Student: The target is RNA polymerase subunit sigma-24 from Actinomycetota, possibly just one domain of it: MRRVGKALDEPDEESLVRLVAKGDRAAFEELYQRTAPWLAVRLRRRCADEQIVAEVMQETYLAVWRAAGAFAGAAVGGTAVGWLWTIAARRLVDAFRRRAHHADPPLTAAPRTAAPAAEEEALAASTDGDVGDALRRLAPELRQVLQALVLDGLSVRETSVLLGVPEGTVKTRARRARIEMRRALT

The starting design is a 67-residue minibinder: PPPTRPELARLIDAAEILTFLIPGHPELGGDGGEGADTEEQRRILERMLAHTDRRIARVTAWLEANA

This is the structural model for those sequences.
């Protein structure tokens, strides 16, 4: 990813988002060029279907264009990259839900109303099911840190801002979560 | 039954979690565990990750072929 080692005088992604909020199309193109390769790599780790990846990328950058003004007040971790990923991850989950409902023959025409346990059980079946079960048994604050750091790819600092706790607390909770997950899986 | 895209998403998430659990995370330091037990835990997690990666590859190939 080219962002590593960028020149010191280049505008950061946060500055680009602020310019996008003012309607600056060149800033939007620059933001896209800097972040799209990174976003595609992360989406492909979660989804091998290139059409879904392309759709999610398009939806994400449309949302960025429309919502850049809200970034200063609502952005995850105070970084454009974290905010961008939060948008993309939500779009990806929505895309999976749409296609699974449409493409999955065992599903009925109507969604089942009652089955959190059935959905939890299906999630647990992947990778021997044990990773899903172990995640569900974590205390909520430990699970939140794992989700932010590992599944959403946020830094410790970004996670600290998102969850409203000090960076040291994020690190301590991440370590505790690792210990508990290892104990549950081994 | 045939694999689904939600199943692929769950497998990818599981692989990311398993990778995080294997010793060597740069920001969190070591695990502080016992040497023999930590090494056995590492081997178990590595096998789970390898199995998960193979399932991801198979599910991905199937979904691409049947898109």

Where do they meet?

Tutor: On a largely helical site, where the target's hydrophobic V131, L135, L146, V150, L151 and M181 are bordered by its arginines R46, R178 and R182. The binder's first helix lays I17, F20 and L21 across this surface, and its second helix reaches target L185 and T186. All structures and binding effects here are computed, not measured.

Student: What happens with L11Q, in the binder's first helix?

Tutor: L11 has no consistent contact with the target, yet the mutant is a large predicted loss against the start. No reliable binding arrangement emerges. The contacts don't explain this, though leucine may support the binder's own fold in a way that polar glutamine cannot.

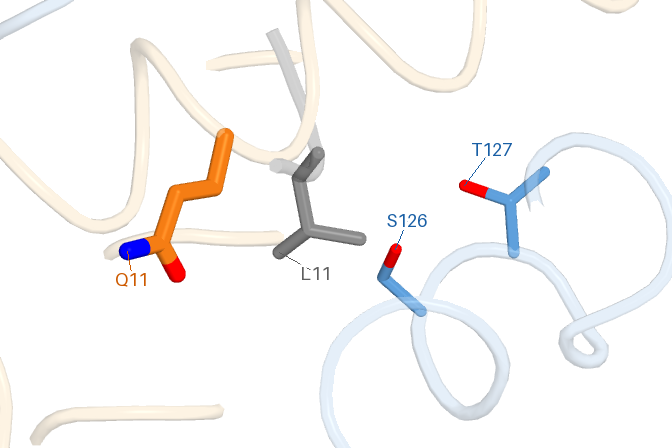
L11Q near target S126 and T127, with the old side chain gray, the new one orange and target residues blue. Throughout, dashed lines are the polar contacts of just the one model drawn; a bond that most other predictions lack is treated as absent in the text.

Student: And L18W, further along that helix?

Tutor: L18 rests against target V131. Tryptophan is strongly disfavored by the calculation, which cannot place the binder with confidence. Both residues are hydrophobic, so the likelier trouble is fitting a broad double ring into a space suited to leucine.

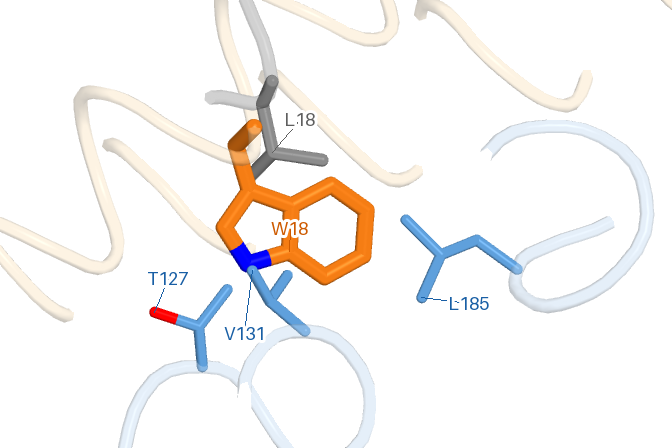
L18W with target T127, V131 and L185.

Student: Binder E16 forms a salt bridge with target R46. How does E16W fare?

Tutor: It brings a large predicted loss, with no dependable model of the complex. Tryptophan cannot keep the charge pair, and its rigid bulk may fit this spot poorly. This mutant alone cannot separate those explanations.

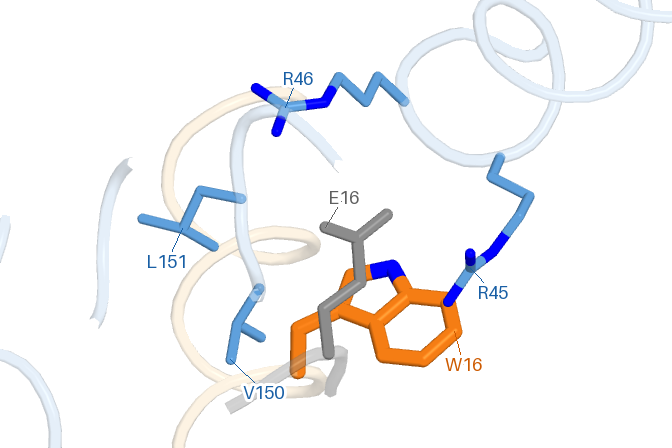
E16W beside target R45, R46, V150 and L151.

Student: What about I12G? That first-helix isoleucine only grazes target R46.

Tutor: The calculation disfavors it heavily, and the binder's placement becomes uncertain. So faint a contact hardly accounts for that. Glycine tends to loosen helices and offers no side chain for packing, so the damage may lie within the binder.

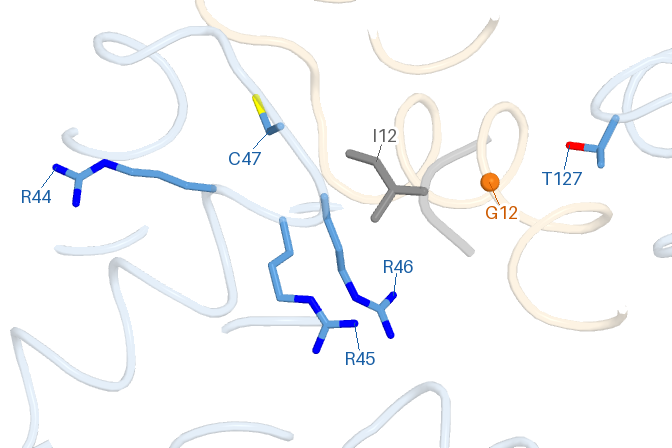
I12G near target R44, R45, R46 and C47.

Student: D13E lengthens a first-helix acid that lies against target L151. Does that matter?

Tutor: Predicted binding is about the same, so the start remains the running best. The binder shifts, and E13 still meets L151. With the charge preserved, an extra methylene seems to be tolerated without adding anything useful.

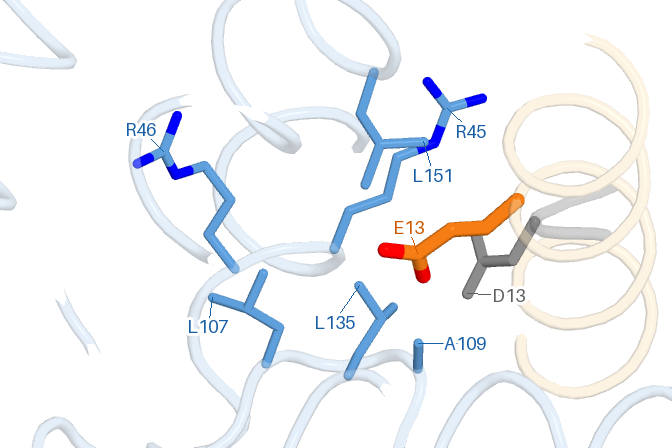
D13E among target R45, R46, L135 and L151.

Student: What does A14I+L21H do?

Tutor: In the first helix, A14 touches target V131, while L21 lies against target R178 and M181 and has a backbone hydrogen bond to R182. The pair gives a large predicted loss and no convincing complex. Isoleucine may crowd a tight spot, or histidine may be too polar to replace leucine, but neither can be singled out.

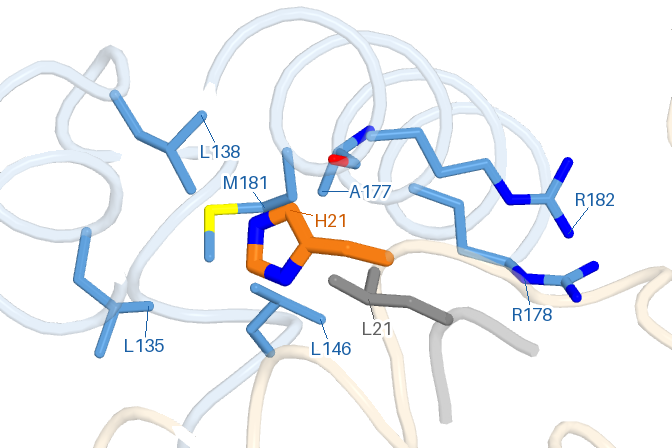
L21H with target L146, R178, M181 and R182.

Student: E16K reverses the charge of the binder residue paired with target R46. What follows?

Tutor: A predicted gain, and this mutant becomes the running best. The binder repositions, with K16 lying against target L151 and hydrogen-bonding to its backbone. Those contacts apparently outweigh both the lost salt bridge and the positive charge of target R45 nearby. A slender, flexible chain may reach where tryptophan cannot.

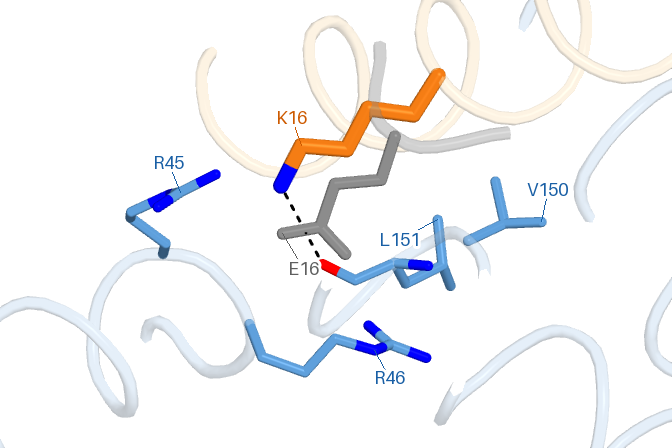
E16K alongside target R45, R46, V150 and L151.

Student: With E16K carried forward, what about F20W?

Tutor: Binder F20 now contacts target L146, V150, A174 and R178, with a backbone hydrogen bond to R178. Tryptophan is favored by the calculation and joins E16K in the running best. W20 keeps those contacts and adds target A177. As the binder shifts, its A14 leaves target D128, its I17 leaves target V150, and its K16 loses the hydrogen bond to target L151. The larger ring probably covers this patch well enough to compensate.

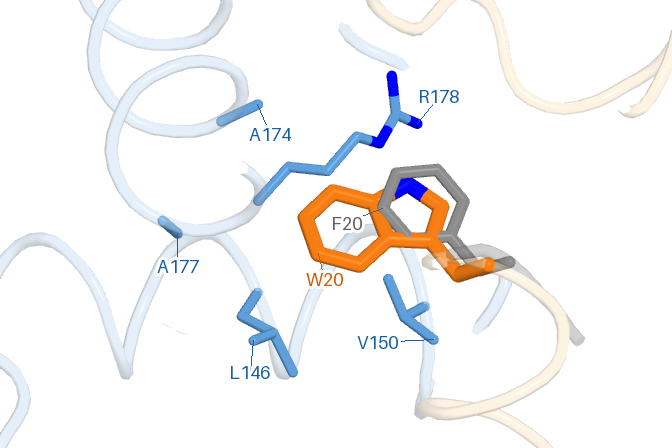
F20W against target L146, V150, A174, A177 and R178.

Student: Binder A14 sits against target V131. How does A14L compare with the running best?

Tutor: It is a large predicted loss. L14 touches target T127 as well as V131, and binder K16 regains its hydrogen bond, so the contacts alone don't explain it. The binder does move, suggesting that a bigger side chain pushes the helix out of its preferred seat. That would also fit A14I+L21H.

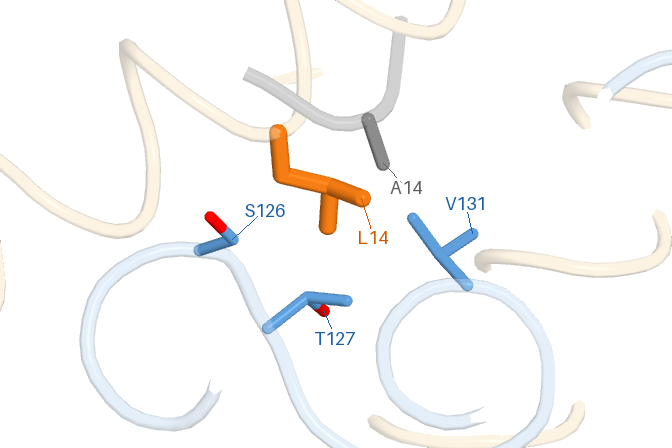
A14L beside target S126, T127 and V131.

Student: And R10K+I17N, both in the first helix?

Tutor: R10 lies along target S126, T127 and D128, and I17 nestles among target V131, L135, L146 and L151. This mutant is strongly disfavored by the calculation, with no trustworthy placement. A polar amide in that hydrophobic cluster looks more disruptive than an exchange of positive residues, although neither mutation is tested alone.

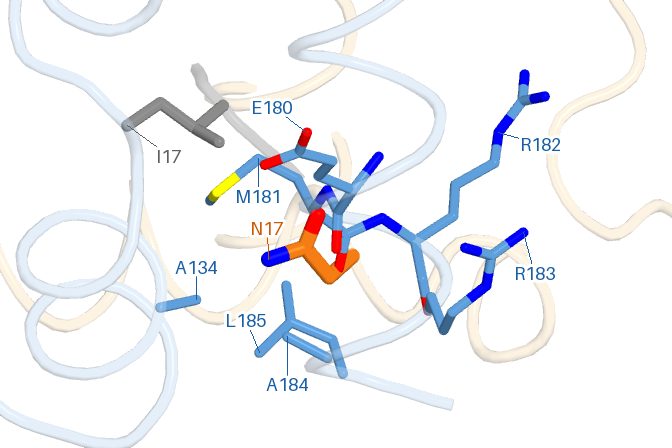
I17N shown with target A134, M181, R182 and L185.

Student: Binder L21 contacts target R178, M181 and R182, with a backbone hydrogen bond to R182. What comes of L21E?

Tutor: A large predicted loss, and the complex is no longer well defined. Nearby arginines might seem to invite an acid, but their side chains also have hydrocarbon stems. Leucine probably uses those stems and the methionine as a nonpolar surface, which would suit a carboxylate poorly.

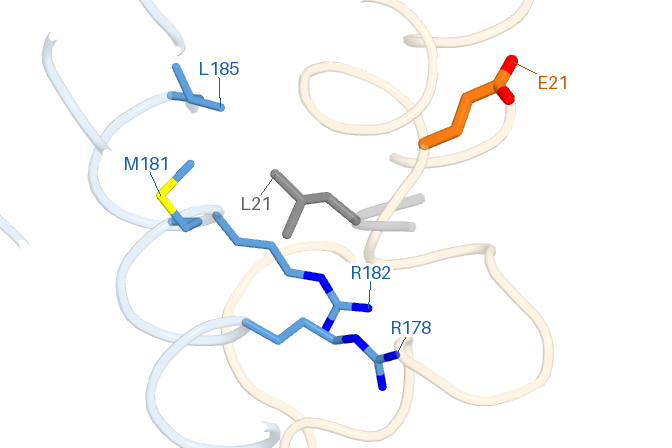
L21E with target R178, M181, R182 and L185.

Student: G30M alters a binder loop residue with no lasting target contact. What is the result?

Tutor: Essentially no predicted change, so it is not kept. M30 reaches target R175, and binder A14 touches target D128 again. A contact made from a flexible loop may simply be worth little.

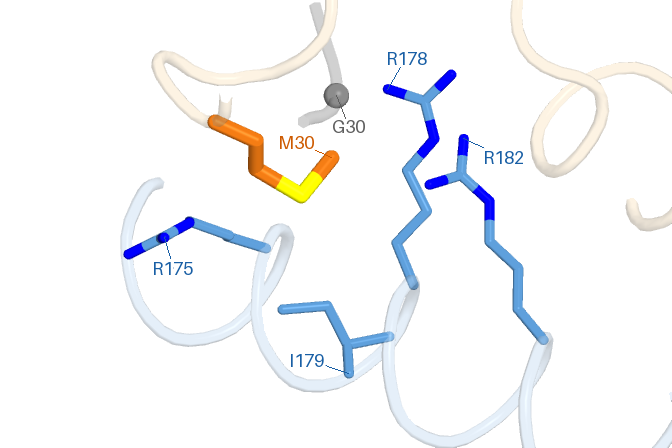
G30M near target R175, R178, I179 and R182.

Student: What about D37I+E40R?

Tutor: Neither D37, in the binder's loop, nor E40, in its second helix, steadily touches the target. Together the mutations yield a predicted gain and enter the running best. I37 leans on target R182, while R40 just brushes target T186. The binder shifts, and its K16 recovers the hydrogen bond to target L151 while approaching the like charge of target R42. The new packing may help, as may removing two acids from the binder, but the credit belongs to the pair.

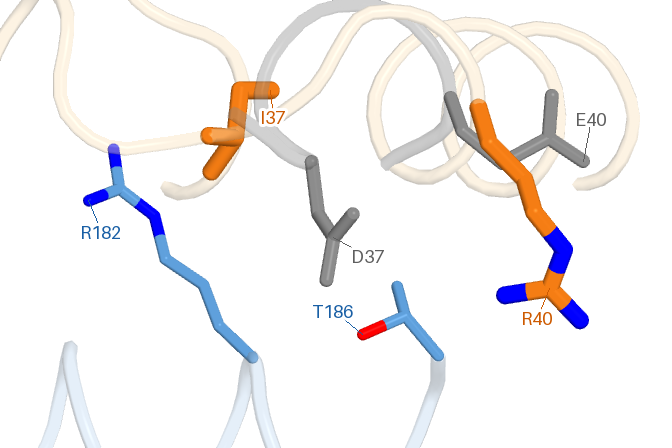
D37I+E40R with target R182 and T186.

Student: On that background, how does L21K+L28R do?

Tutor: Binder L21 still meets target R178, M181 and R182, and loop residue L28 skims target V150. The calculation disfavors the mutant by a wide margin and finds no secure arrangement. L28R may contribute, but lysine puts a positive charge among arginines. Mutants carrying histidine, glutamate or lysine at 21 all fare badly, which suggests a need for a nonpolar side chain.

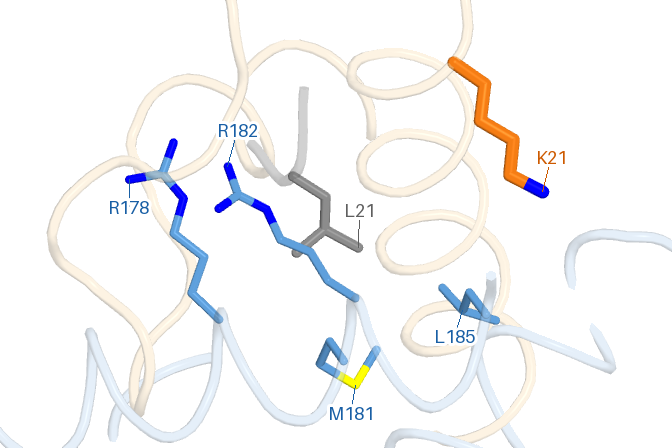
L21K among target R178, M181, R182 and L185.

Student: In the binder's loop, G33 has a backbone hydrogen bond to target R182, and E34 has no regular target partner. What does G33P+E34D do?

Tutor: The prediction stays about level, and the running best stands. The binder shifts, P33 makes no steady contact, and D34 gains packing and a salt bridge with target R178. Binder K16 also moves away from target R42. One loop attachment may just be traded for another.

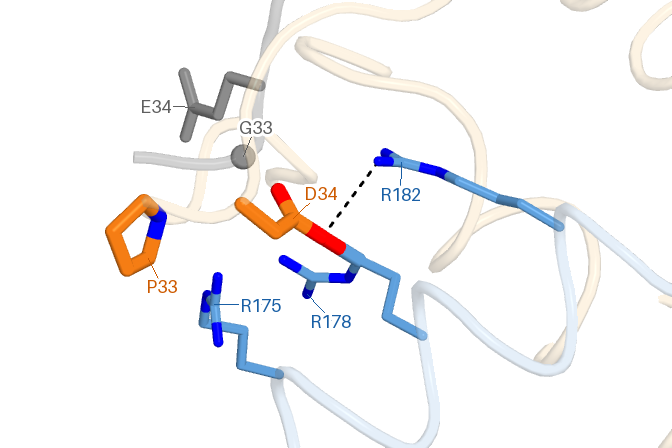
G33P+E34D near target R175, R178 and R182.

Student: And P23R, where the binder's loop proline lightly touches target R182?

Tutor: It is neither favored nor disfavored to any real degree, so proline stays. R23 only grazes target R178. In the shifted complex, binder L21 adds a backbone hydrogen bond to R178, and binder E27 meets target S155 and hydrogen-bonds to the backbone of target V156. Why these additions bring no benefit is unclear.

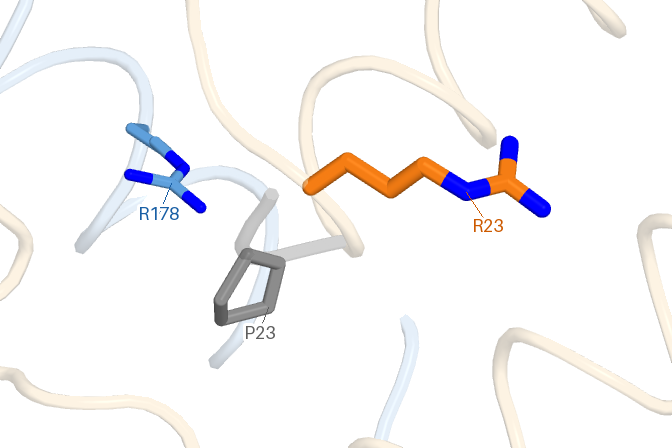
P23R beside target R178.

Student: L11V+L18V shortens two first-helix leucines. How does it compare?

Tutor: In the running best, L11 rests on target D128 and L18 on target V131. The result is a predicted loss, though not a drastic one. The binder moves, and each valine scarcely reaches its partner. Shorter reach and valine's lower helix propensity could both matter, and the effect cannot be assigned to one position.

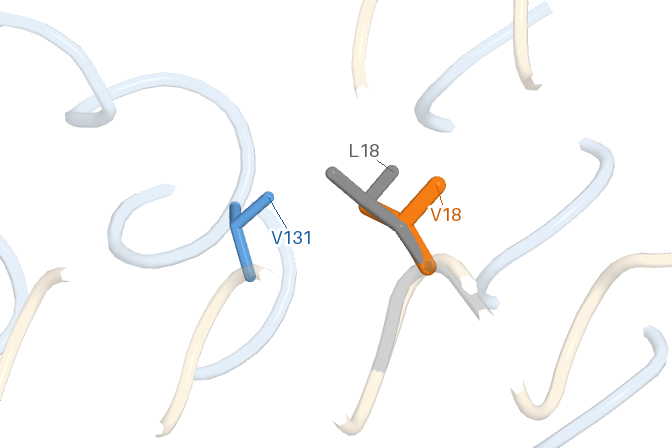
L18V next to target V131.

Student: Binder K16 lies against target L151, hydrogen-bonds to its backbone and sits near target R42. What happens with K16M?

Tutor: Predicted binding is little changed, and lysine is retained. The binder adjusts, with M16 against target W85, V150 and L151. Positive charge therefore seems dispensable, with hydrophobic packing perhaps replacing the hydrogen bond. Unlike glutamate or tryptophan, both residues offer a flexible chain free of negative charge.

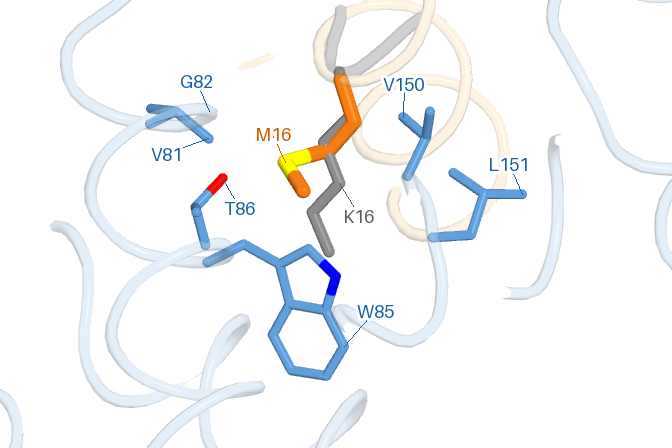
K16M with target W85, V150 and L151.

Student: Which design is best overall?

Tutor: The one carrying E16K+F20W+D37I+E40R, a large predicted gain over the start, with a confidently modelled interface: PPPTRPELARLIDAAKILTWLIPGHPELGGDGGEGAITERQRRILERMLAHTDRRIARVTAWLEANA

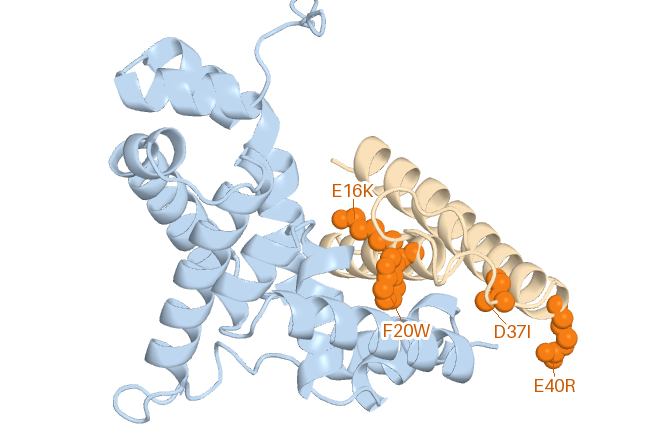
The whole final complex, with the target pale blue, the binder pale orange and side chains that differ from the start as orange spheres.

Student: So what does this target want from a binder?

Tutor: The predictions favor a first helix with a carefully sized hydrophobic face. Binder I17 sits among target V131, L135, L146 and L151, and binder L21 lies on target R178, M181 and R182. Position 20 benefits from a large aromatic ring that extends to target A177. Next to target V131, they favor a small alanine at 14 and leucine at 18. At 16, lysine or methionine suits target L151, and binder D13 pairs with target R45.

The binder's second helix adds Q41, I44, L45 and M48 around target L185 and T186, and its R55 forms a salt bridge with target D128. Binder I37 and R40 are favored as a pair, whereas new contacts from the loop mutants at 23, 30 and 33 with 34 make little difference.

The predictions argue against polar or charged residues at 21 and probably 17, extra bulk at 14, and tryptophan at 16 or 18. They also favor keeping binder L11 and I12, which may support the fold even where they have little contact with the target.